Engineer: A tryptophan sits amid a run of prolines in one loop of this target, a DinB family protein from Paenibacillus. The binder is a 90-residue minibinder.

Target sequence: MKKTIISQMLSSLNMLQDAIHNCPNELWDHQEHENKYWHIVYHALFFTHLYLGPNANEFPKWKKARNEYQFMGPVPWPPHHTPKIDEKYSKEDLNEYLELIRQEVPIRINQDDLDANSGFDWLPFSRMELHLHSIRHIQHHTGQLIERLRNFGIKRNRWIIN

Starting binder: MEKITEEERRESIEWLDKKVAEAEKAAKSSEAKQALQKFLNSDAYKESKEKLENGTITMEELQELGKQVFEIAAKYGSPETKREFAKYIL

The predicted pose of the binder on its target:
């Protein structure tokens, strides 16, 4: 099961990486929707990284992480403000973050106890289901990005089997 | 530090009280009930809640109190509460 999870998580990250590389510079930071293209990429990477860790408290944040940039809308606690998301991450920054995560995937999952609790209170299931949830989350946001690329006339993203 | 508005204060009290009540209703095991009571009886919670109710809480203190109640409600709340919190991942 661990080998299967690693394979599908790496494939999902590779599809997200294509979405980074294929995005034109004018779309990357374009404000057409509530959340910019680069912000969706960061959000997906942040939670992939978070779910590889044991829990929210022991999560070793990325060196370039910025406060509250992981949220795509209001924070879940009072007063439910919408974070100010001003300075973009470059494609190079987010590709660097993706590569860090890619290297951690086999290491963290091979060390994992798949039958243990997820470590995240709002996700009341096993570590095994957590990783399936994480793969689904990556693909959900990658689908959003691919649709934006298609609306911009870019149709060259690949389906990566493994 | 930033001061909160009166509207923010009232809405925050309502939200926090609702989440605590939902956690109290959902907590069935002796361990969950004890953990919840330990949190509610803590000096940190009582002091922050008193500041919220009398209007002296700062924005930073409110956010910290909110995170603590969020964590308790996420851990001991109903499936509906957990689904509500999961939307912030989307």
């Amino acid at each position: 099961m661990k080998k299967t999870i690693i394979s599908q998580m790496l494939s999902s990250l590779n599809m997200l990486q294509d979405a980074i590389h294929n995005c034109p510079n004018e779309l990357w930071d374009h404000q057409e929707h509530e959340n910019k293209y680069w912000h969706i990429v960061y959000h997906a990477l942040f939670f992939t990284h978070l779910y590889l860790g044991p829990n929210a408290n022991e999560f070793p944040k990325w060196k370039k992480a910025r406060n509250e940039y992981q949220f795509m809308g209001p924070v879940p606690w009072p007063p439910h403000h919408t974070p100010k998301i001003d300075e973009k991450y470059s494609k190079e920054d987010l590709n660097e973050y993706l590569e860090l995560i890619r290297q951690e995937v086999p290491i963290r999952i091979n060390q994992d106890d798949l039958d243990a609790n997820s470590g995240f209170d709002w996700l009341p299931f096993s570590r095994m289901e957590l990783h399936l949830h994480s793969i689904r989350h990556i693909q959900h946001h990658t689908g959003q990005l691919i649709e934006r690329l298609r609306n911009f006339g870019i149709k060259r993203n690949r389906w990566i089997i493994n | 530090m930033e001061k909160i508005t009166e509207e923010e204060r009232r809405e925050s009290i309502e939200w926090l009280d609702k989440k605590v009540a939902e956690a109290e209703k959902a907590a069935k095991s002796s361990e969950a009930k004890q953990a919840l009571q330990k949190f509610l009886n803590s000096d940190a919670y009582k002091e922050s809640k008193e500041k919220l109710e009398n209007g002296t809480i700062t924005m930073e203190e409110l956010q910290e109190l909110g995170k603590q109640v969020f964590e308790i409600a996420a851990k001991y709340g109903s499936p509906e509460t957990k689904r509500e919190f999961a939307k912030y991942i989307l």

What does the binder face?

Analyst: The target offers that loop, around Trp77, another carrying Asp121 and Trp122, and helices bearing Phe47 and several histidines. All structures and outcomes here are computer predictions, not measurements. Mutated residues are always the binder's, and the partners they touch are the target's.

Engineer: Take Ser12Val, Ile72Glu and Ile89Phe. Ser12 rests on Pro78, and Ile72 has no steady partner. Ile89 contacts Phe47, Trp122 and His137, its backbone hydrogen-bonding to His43 and His137.

Analyst: This variant ranks far worse than the start, with no reliable placement on the target. Phenylalanine may be too bulky at 89, though either companion mutation could be responsible.

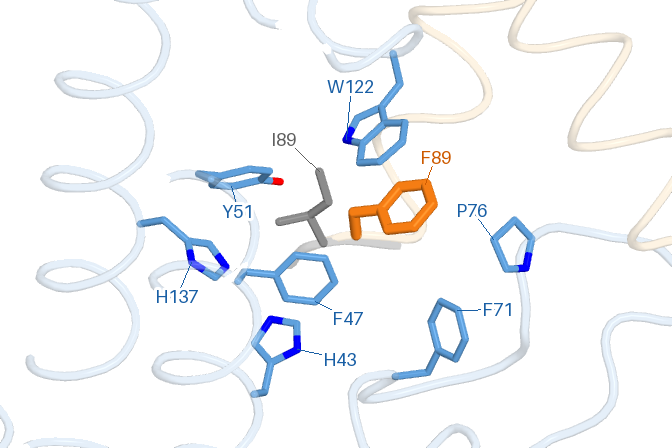
Ile89Phe near Phe47, Trp122 and His137, with the old side chain gray, the new one orange and target residues blue. Here and below, any dashes link polar atoms that lie close in one sampled model; some don't hold up in repeat predictions, and the text doesn't count them.

Engineer: What about Gly66Ser, Phe70Ile and Lys75His in helix 4? Gly66 grazes Trp77 and Pro78, Phe70 lies against Pro76, Trp77 and Trp122, and Lys75 meets Asp121.

Analyst: Computed binding drops sharply, and the docking becomes uncertain. Aromatic rings stack well on proline and tryptophan, so losing Phe70 is a plausible cause.

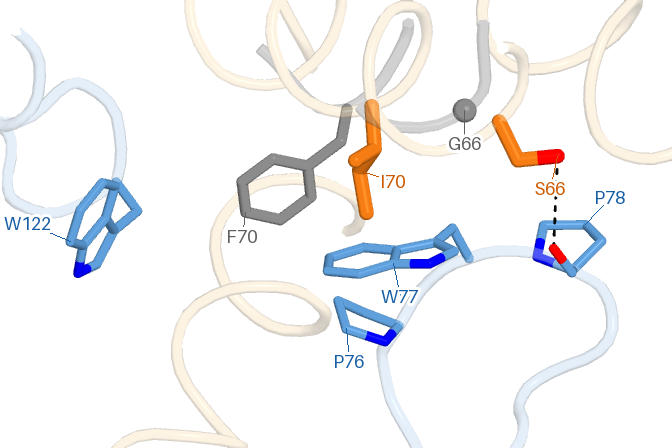
Phe70Ile and Gly66Ser beside Pro76, Trp77 and Pro78.

Engineer: And Leu16Ile, Lys75Gln and Lys82Arg? Leu16 touches Pro78 and Lys75 touches Asp121. Lys82 hydrogen-bonds to Asp121's backbone and reaches Pro124.

Analyst: It ranks far worse, without a dependable pose. The contacts don't explain why such mild substitutions cost so much.

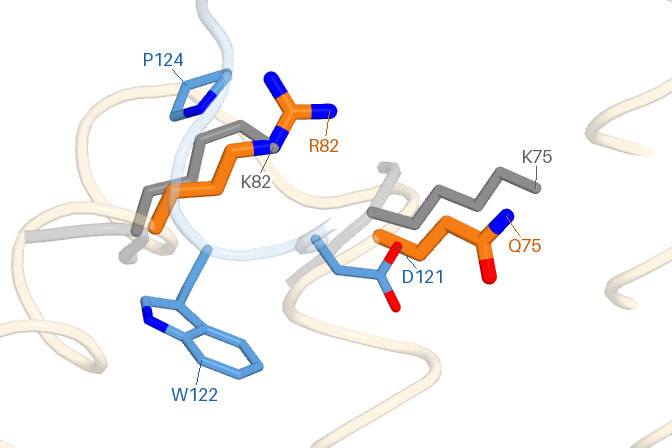
Lys82Arg and Lys75Gln near Asp121 and Pro124.

Engineer: Then Leu62Phe, Phe70Tyr and Lys82Pro, where Leu62 covers Pro78 and Pro79, Phe70 meets both tryptophans, and Lys82 bonds to Asp121?

Analyst: Again computed binding falls steeply and no convincing complex forms. Proline may disrupt helix 5, or the larger side chains may crowd the target's loop.

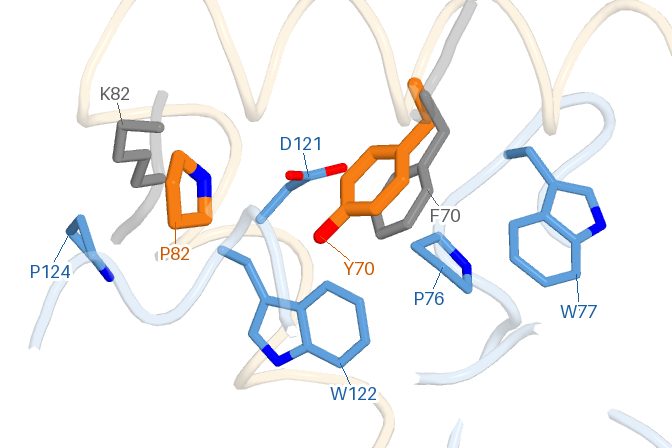
Phe70Tyr and Lys82Pro, overlaid on the earlier pose, near Trp77 and Asp121.

Engineer: How about Met59Tyr, Ile89Thr and Leu90Gln? Met59 sits on Pro79, Ile89 against Phe47 and Trp122, and the terminal Leu90 skims Met72, His43, His140 and His141.

Analyst: This ranks better and becomes the incumbent, all three mutations carrying forward. Tyr59 keeps Pro79. Thr89 keeps Phe47, Trp122 and the backbone bond to His137, while Gln90's backbone bonds to His43 and His141. A more polar tail probably suits these histidines, though the credit can't be divided.

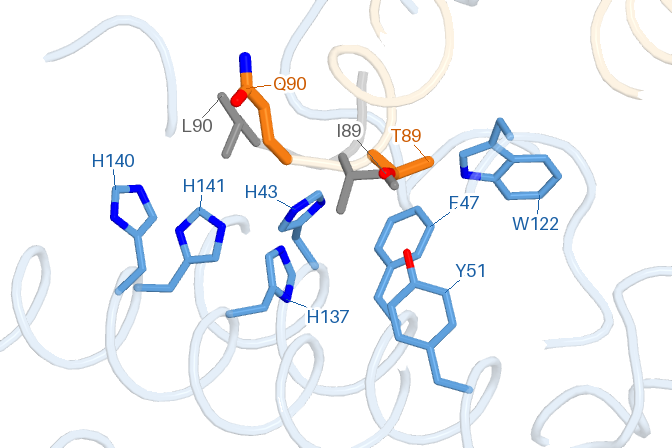
Ile89Thr and Leu90Gln near His43, His137 and His141.

Engineer: On that design, consider Lys82Ile, Phe85Met and Tyr88Ala. Lys82 contacts Asp121, Trp122 and Pro124, Phe85 brushes Trp122, and Tyr88 lies along Pro74, Val75 and Pro76.

Analyst: Computed binding goes up, making this the incumbent. Ile82 and Met85 both press on Trp122, which Thr89 now hydrogen-bonds, and Ala88 meets Phe71 and Pro76. Elsewhere, Trp15 gains Trp77 but loses its His80 hydrogen bond, Gln63 gains His81, Leu16 leaves Pro78, and Phe70 leaves Trp122. Trimming the rings may let helix 5 settle around Trp122.

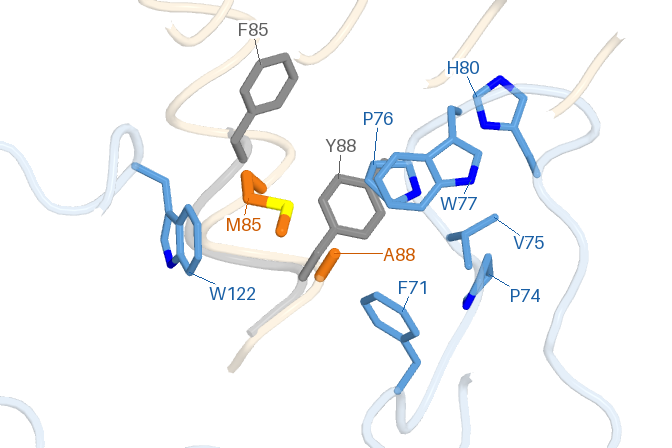
Tyr88Ala and Phe85Met near Phe71, Pro76 and Trp122.

Engineer: What of Ile82Met, Met85Arg and Thr89Ser, all replacing residues that touch Trp122?

Analyst: The variant ranks far below the incumbent. Met82 and Arg85 still reach Trp122, and Met82 adds Asp121, but Ser89 keeps only Phe47 and a backbone bond to His137. Losing threonine's hold on Trp122, or putting a charge beside that ring, could explain it.

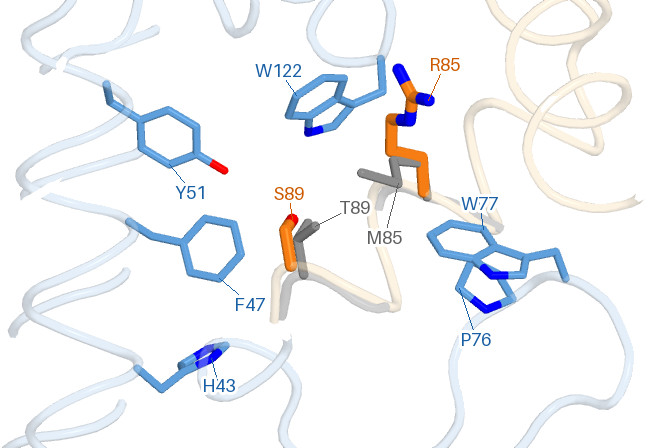
Thr89Ser and Met85Arg near Phe47 and Trp122.

Engineer: Next come Trp15Tyr, Ala74Ser and Ile82Lys. Trp15, in helix 1, spans Trp77, Pro78 and His80. Ala74 grazes Asp121, and Ile82 leans on Trp122.

Analyst: Computed binding goes down a long way. Tyr15 bonds to Pro76's backbone but loses Trp77, Ser74 adds little, and Lys82 touches Asp121 and Trp122. The smaller ring at 15 may cover the loop less well.

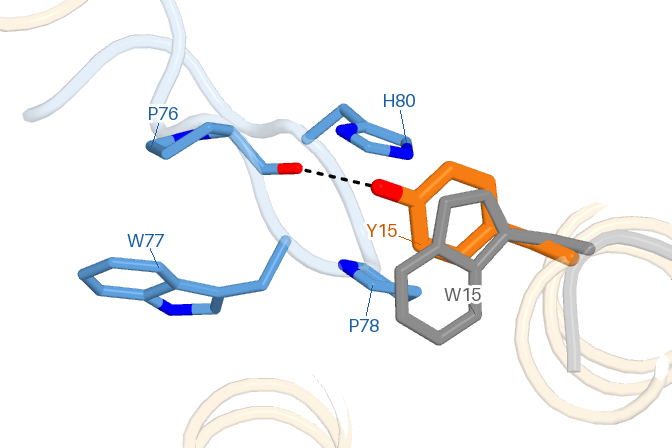
Trp15Tyr beside Pro76, Trp77, Pro78 and His80.

Engineer: And Ile82Tyr, Glu84Trp and Met85Phe? Ile82 and Met85 flank Trp122, while Glu84 just reaches Pro76.

Analyst: That ranks far worse, with no trustworthy pose. So many rings together may overcrowd helix 5.

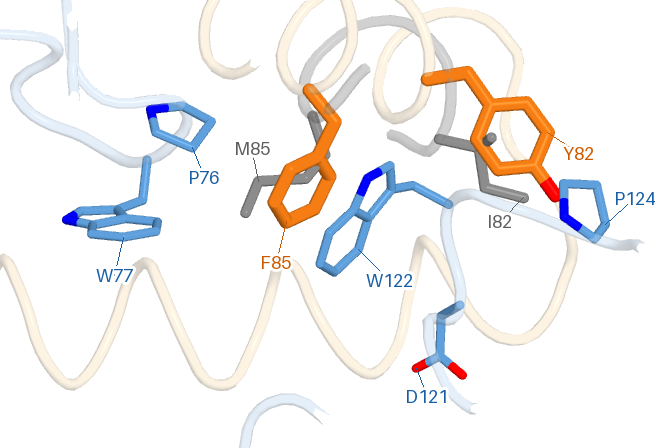
Met85Phe and Ile82Tyr near Trp77 and Trp122.

Engineer: What happens with Leu62His, Lys67Glu and Phe70Asn? The old residues line the stretch from Pro76 to Pro79, with Lys67 against Trp77.

Analyst: Computed binding plunges, and the binder's position is unresolved. These polar replacements probably make poor partners for proline and tryptophan rings.

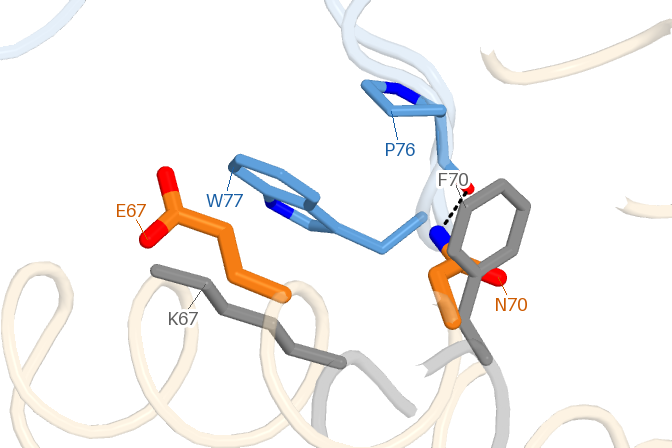
Phe70Asn and Lys67Glu beside Pro76 and Trp77.

Engineer: Take Tyr59Trp, Ala74Phe and Glu84Lys. Tyr59 rests on Pro79; Ala74 and Glu84 lightly touch Asp121 and Pro76, respectively.

Analyst: It ranks much worse and finds no dependable placement. Added bulk at 59 or 74 is a possible cause.

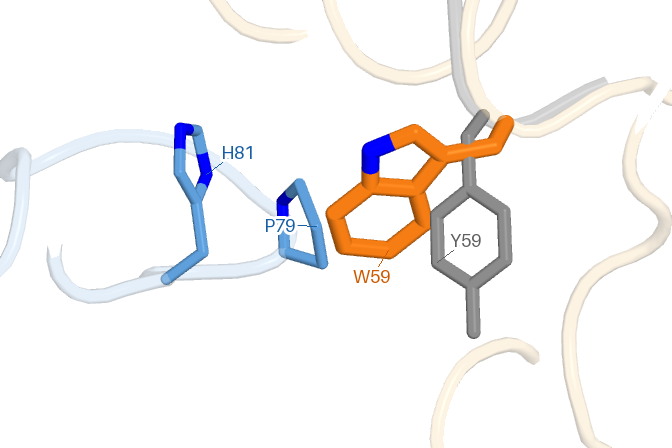
Tyr59Trp, overlaid on the earlier pose, near Pro79 and His81.

Engineer: How about Arg9Lys, Gln63Asn and Ala86Gln? Arg9 has no steady partner, Gln63 contacts Pro79 and His81, and Ala86 brushes Trp122.

Analyst: This one ranks better and takes over as incumbent. Asn63 keeps those contacts and hydrogen-bonds to Glu68 and Trp77. Gln86 lies against Trp122 and bonds to its backbone, while Lys9 stays off the interface. Well-placed amides on both target loops probably account for the gain, though neither is tested alone.

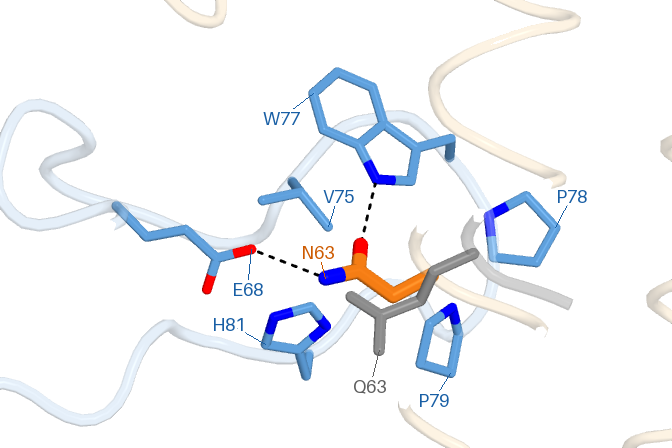
Gln63Asn near Glu68, Trp77, Pro79 and His81.

Engineer: Then Ala74Lys, Met85Gly and Gln90Asn? Ala74 skims Asp121, Met85 presses on Trp122, and Gln90's backbone bonds to His43.

Analyst: Computed binding goes down heavily. Lys74 forms a salt bridge with Asp121, and Asn90's backbone adds His137 and His141. However, Gly85 all but loses Trp122, and the binder's Glu71 ends up near the like-charged Asp121. Lost packing and glycine's weakening of the helix may outweigh the new bonds.

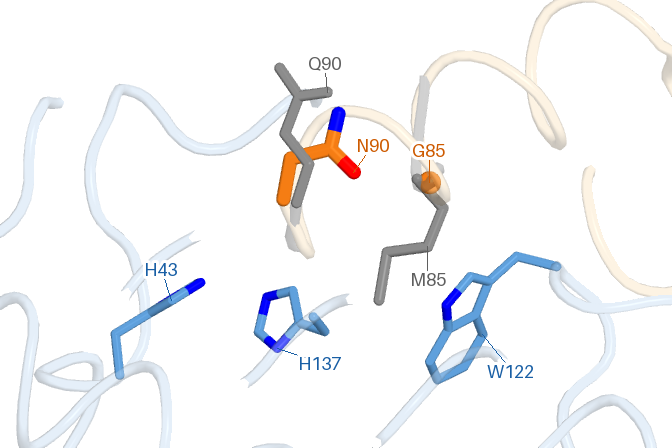
Gln90Asn and Met85Gly near His43, Trp122 and His137.

Engineer: What about Lys75Ile, Ile82Trp and Met85Trp? Lys75 now only grazes Asp121, and the other two contact Trp122.

Analyst: The variant ranks worse. Ile75 remains marginal, Trp82 bonds to Asp121's backbone and reaches Trp122 and Pro124, and Trp85 spreads across Phe71, Pro76, Trp77 and Trp122. The wider contact doesn't explain the loss; the big rings may fit awkwardly.

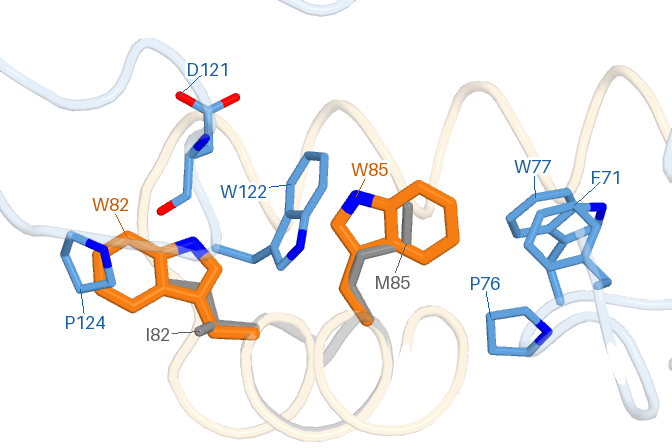
Ile82Trp and Met85Trp near Trp77, Asp121 and Trp122.

Engineer: And Glu71Val, Ala74Val and Glu84Pro? Glu71 and Ala74 faintly touch Asp121, as Glu84 does Pro76.

Analyst: Computed binding falls a long way. Val71 has no steady partner, Val74 meets Asp121 and Trp122, and Pro84 still skims Pro76. Proline and valines may destabilize the helices, which contacts wouldn't reveal.

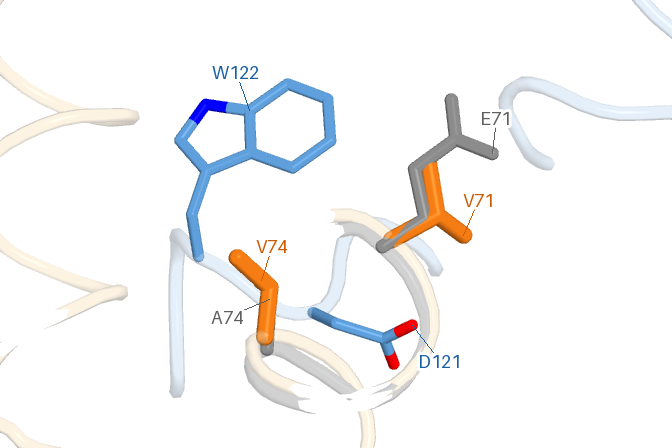
Ala74Val and Glu71Val near Asp121 and Trp122.

Engineer: Consider Ser12Glu, Lys67Ala and Ile82Tyr, replacing residues that touch Pro78, Trp77 and Trp122, respectively.

Analyst: It ranks far worse. Glu12 and Trp15 hydrogen-bond to His80, and Tyr82 to Asp121's backbone. But Ala67 nearly loses Trp77, and Asn63 trades its bonds with Glu68 and Trp77 for one to Pro78's backbone. A looser hold on Trp77 seems the likely cost.

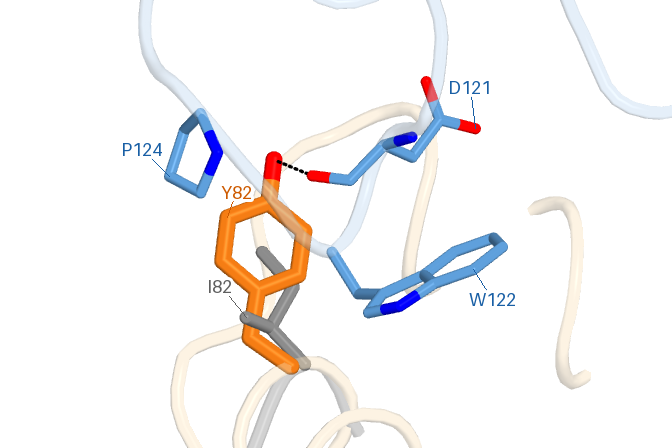
Ile82Tyr near Asp121, Trp122 and Pro124.

Engineer: What of Leu62Glu, Phe70Asp and Lys75Glu? Leu62 covers Pro78 and Pro79, Phe70 meets Pro76 and Trp77, and Lys75 brushes Asp121.

Analyst: Computed binding drops steeply, leaving no credible pose. Carboxylates are probably costly to bury against those rings, and Glu75 may repel Asp121.

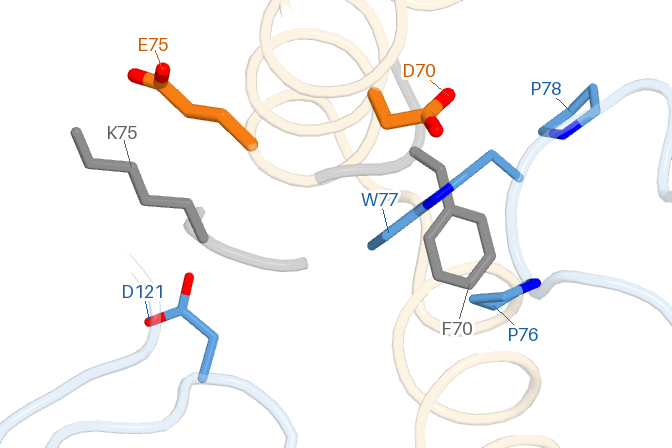
Phe70Asp and Lys75Glu near Pro76, Trp77 and Asp121.

Engineer: Which design ranks best overall?

Analyst: The incumbent carrying Arg9Lys, Met59Tyr, Gln63Asn, Lys82Ile, Phe85Met, Ala86Gln, Tyr88Ala, Ile89Thr and Leu90Gln. It ranks far better than the start, with a confidently predicted interface.

Its sequence: MEKITEEEKRESIEWLDKKVAEAEKAAKSSEAKQALQKFLNSDAYKESKEKLENGTITYEELNELGKQVFEIAAKYGSPETIREMQKATQ

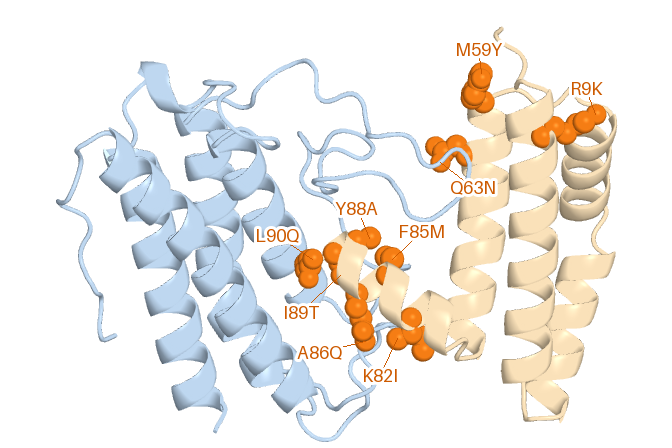
The whole final complex, target pale blue and binder pale orange, with side chains that differ from the start as orange spheres.

Engineer: So what does this target want from a binder?

Analyst: Mutations come in groups, so individual preferences are inferences. The predictions favor covering the target's Pro76 to Pro79 with the binder's aromatic Trp15, Tyr59 and Phe70, plus Leu62 and Lys67's long chain, while Asn63 hydrogen-bonds to Glu68 and Trp77. Around the target's Trp122, they favor medium-sized nonpolar side chains at 82 and 85, hydrogen-bonding Gln86 and Thr89, and a small residue at 88. The binder's tail offers its backbone to the target's His43 and His137.

They disfavor replacing Phe70, putting polar residues at 62, enlarging Ala74, crowding 82 and 85 with rings, and placing proline or glycine in helix 5. Extra contact with the target's Asp121 repeatedly accompanies lower computed binding, so the predictions favor a close fit around its Trp77 and Trp122.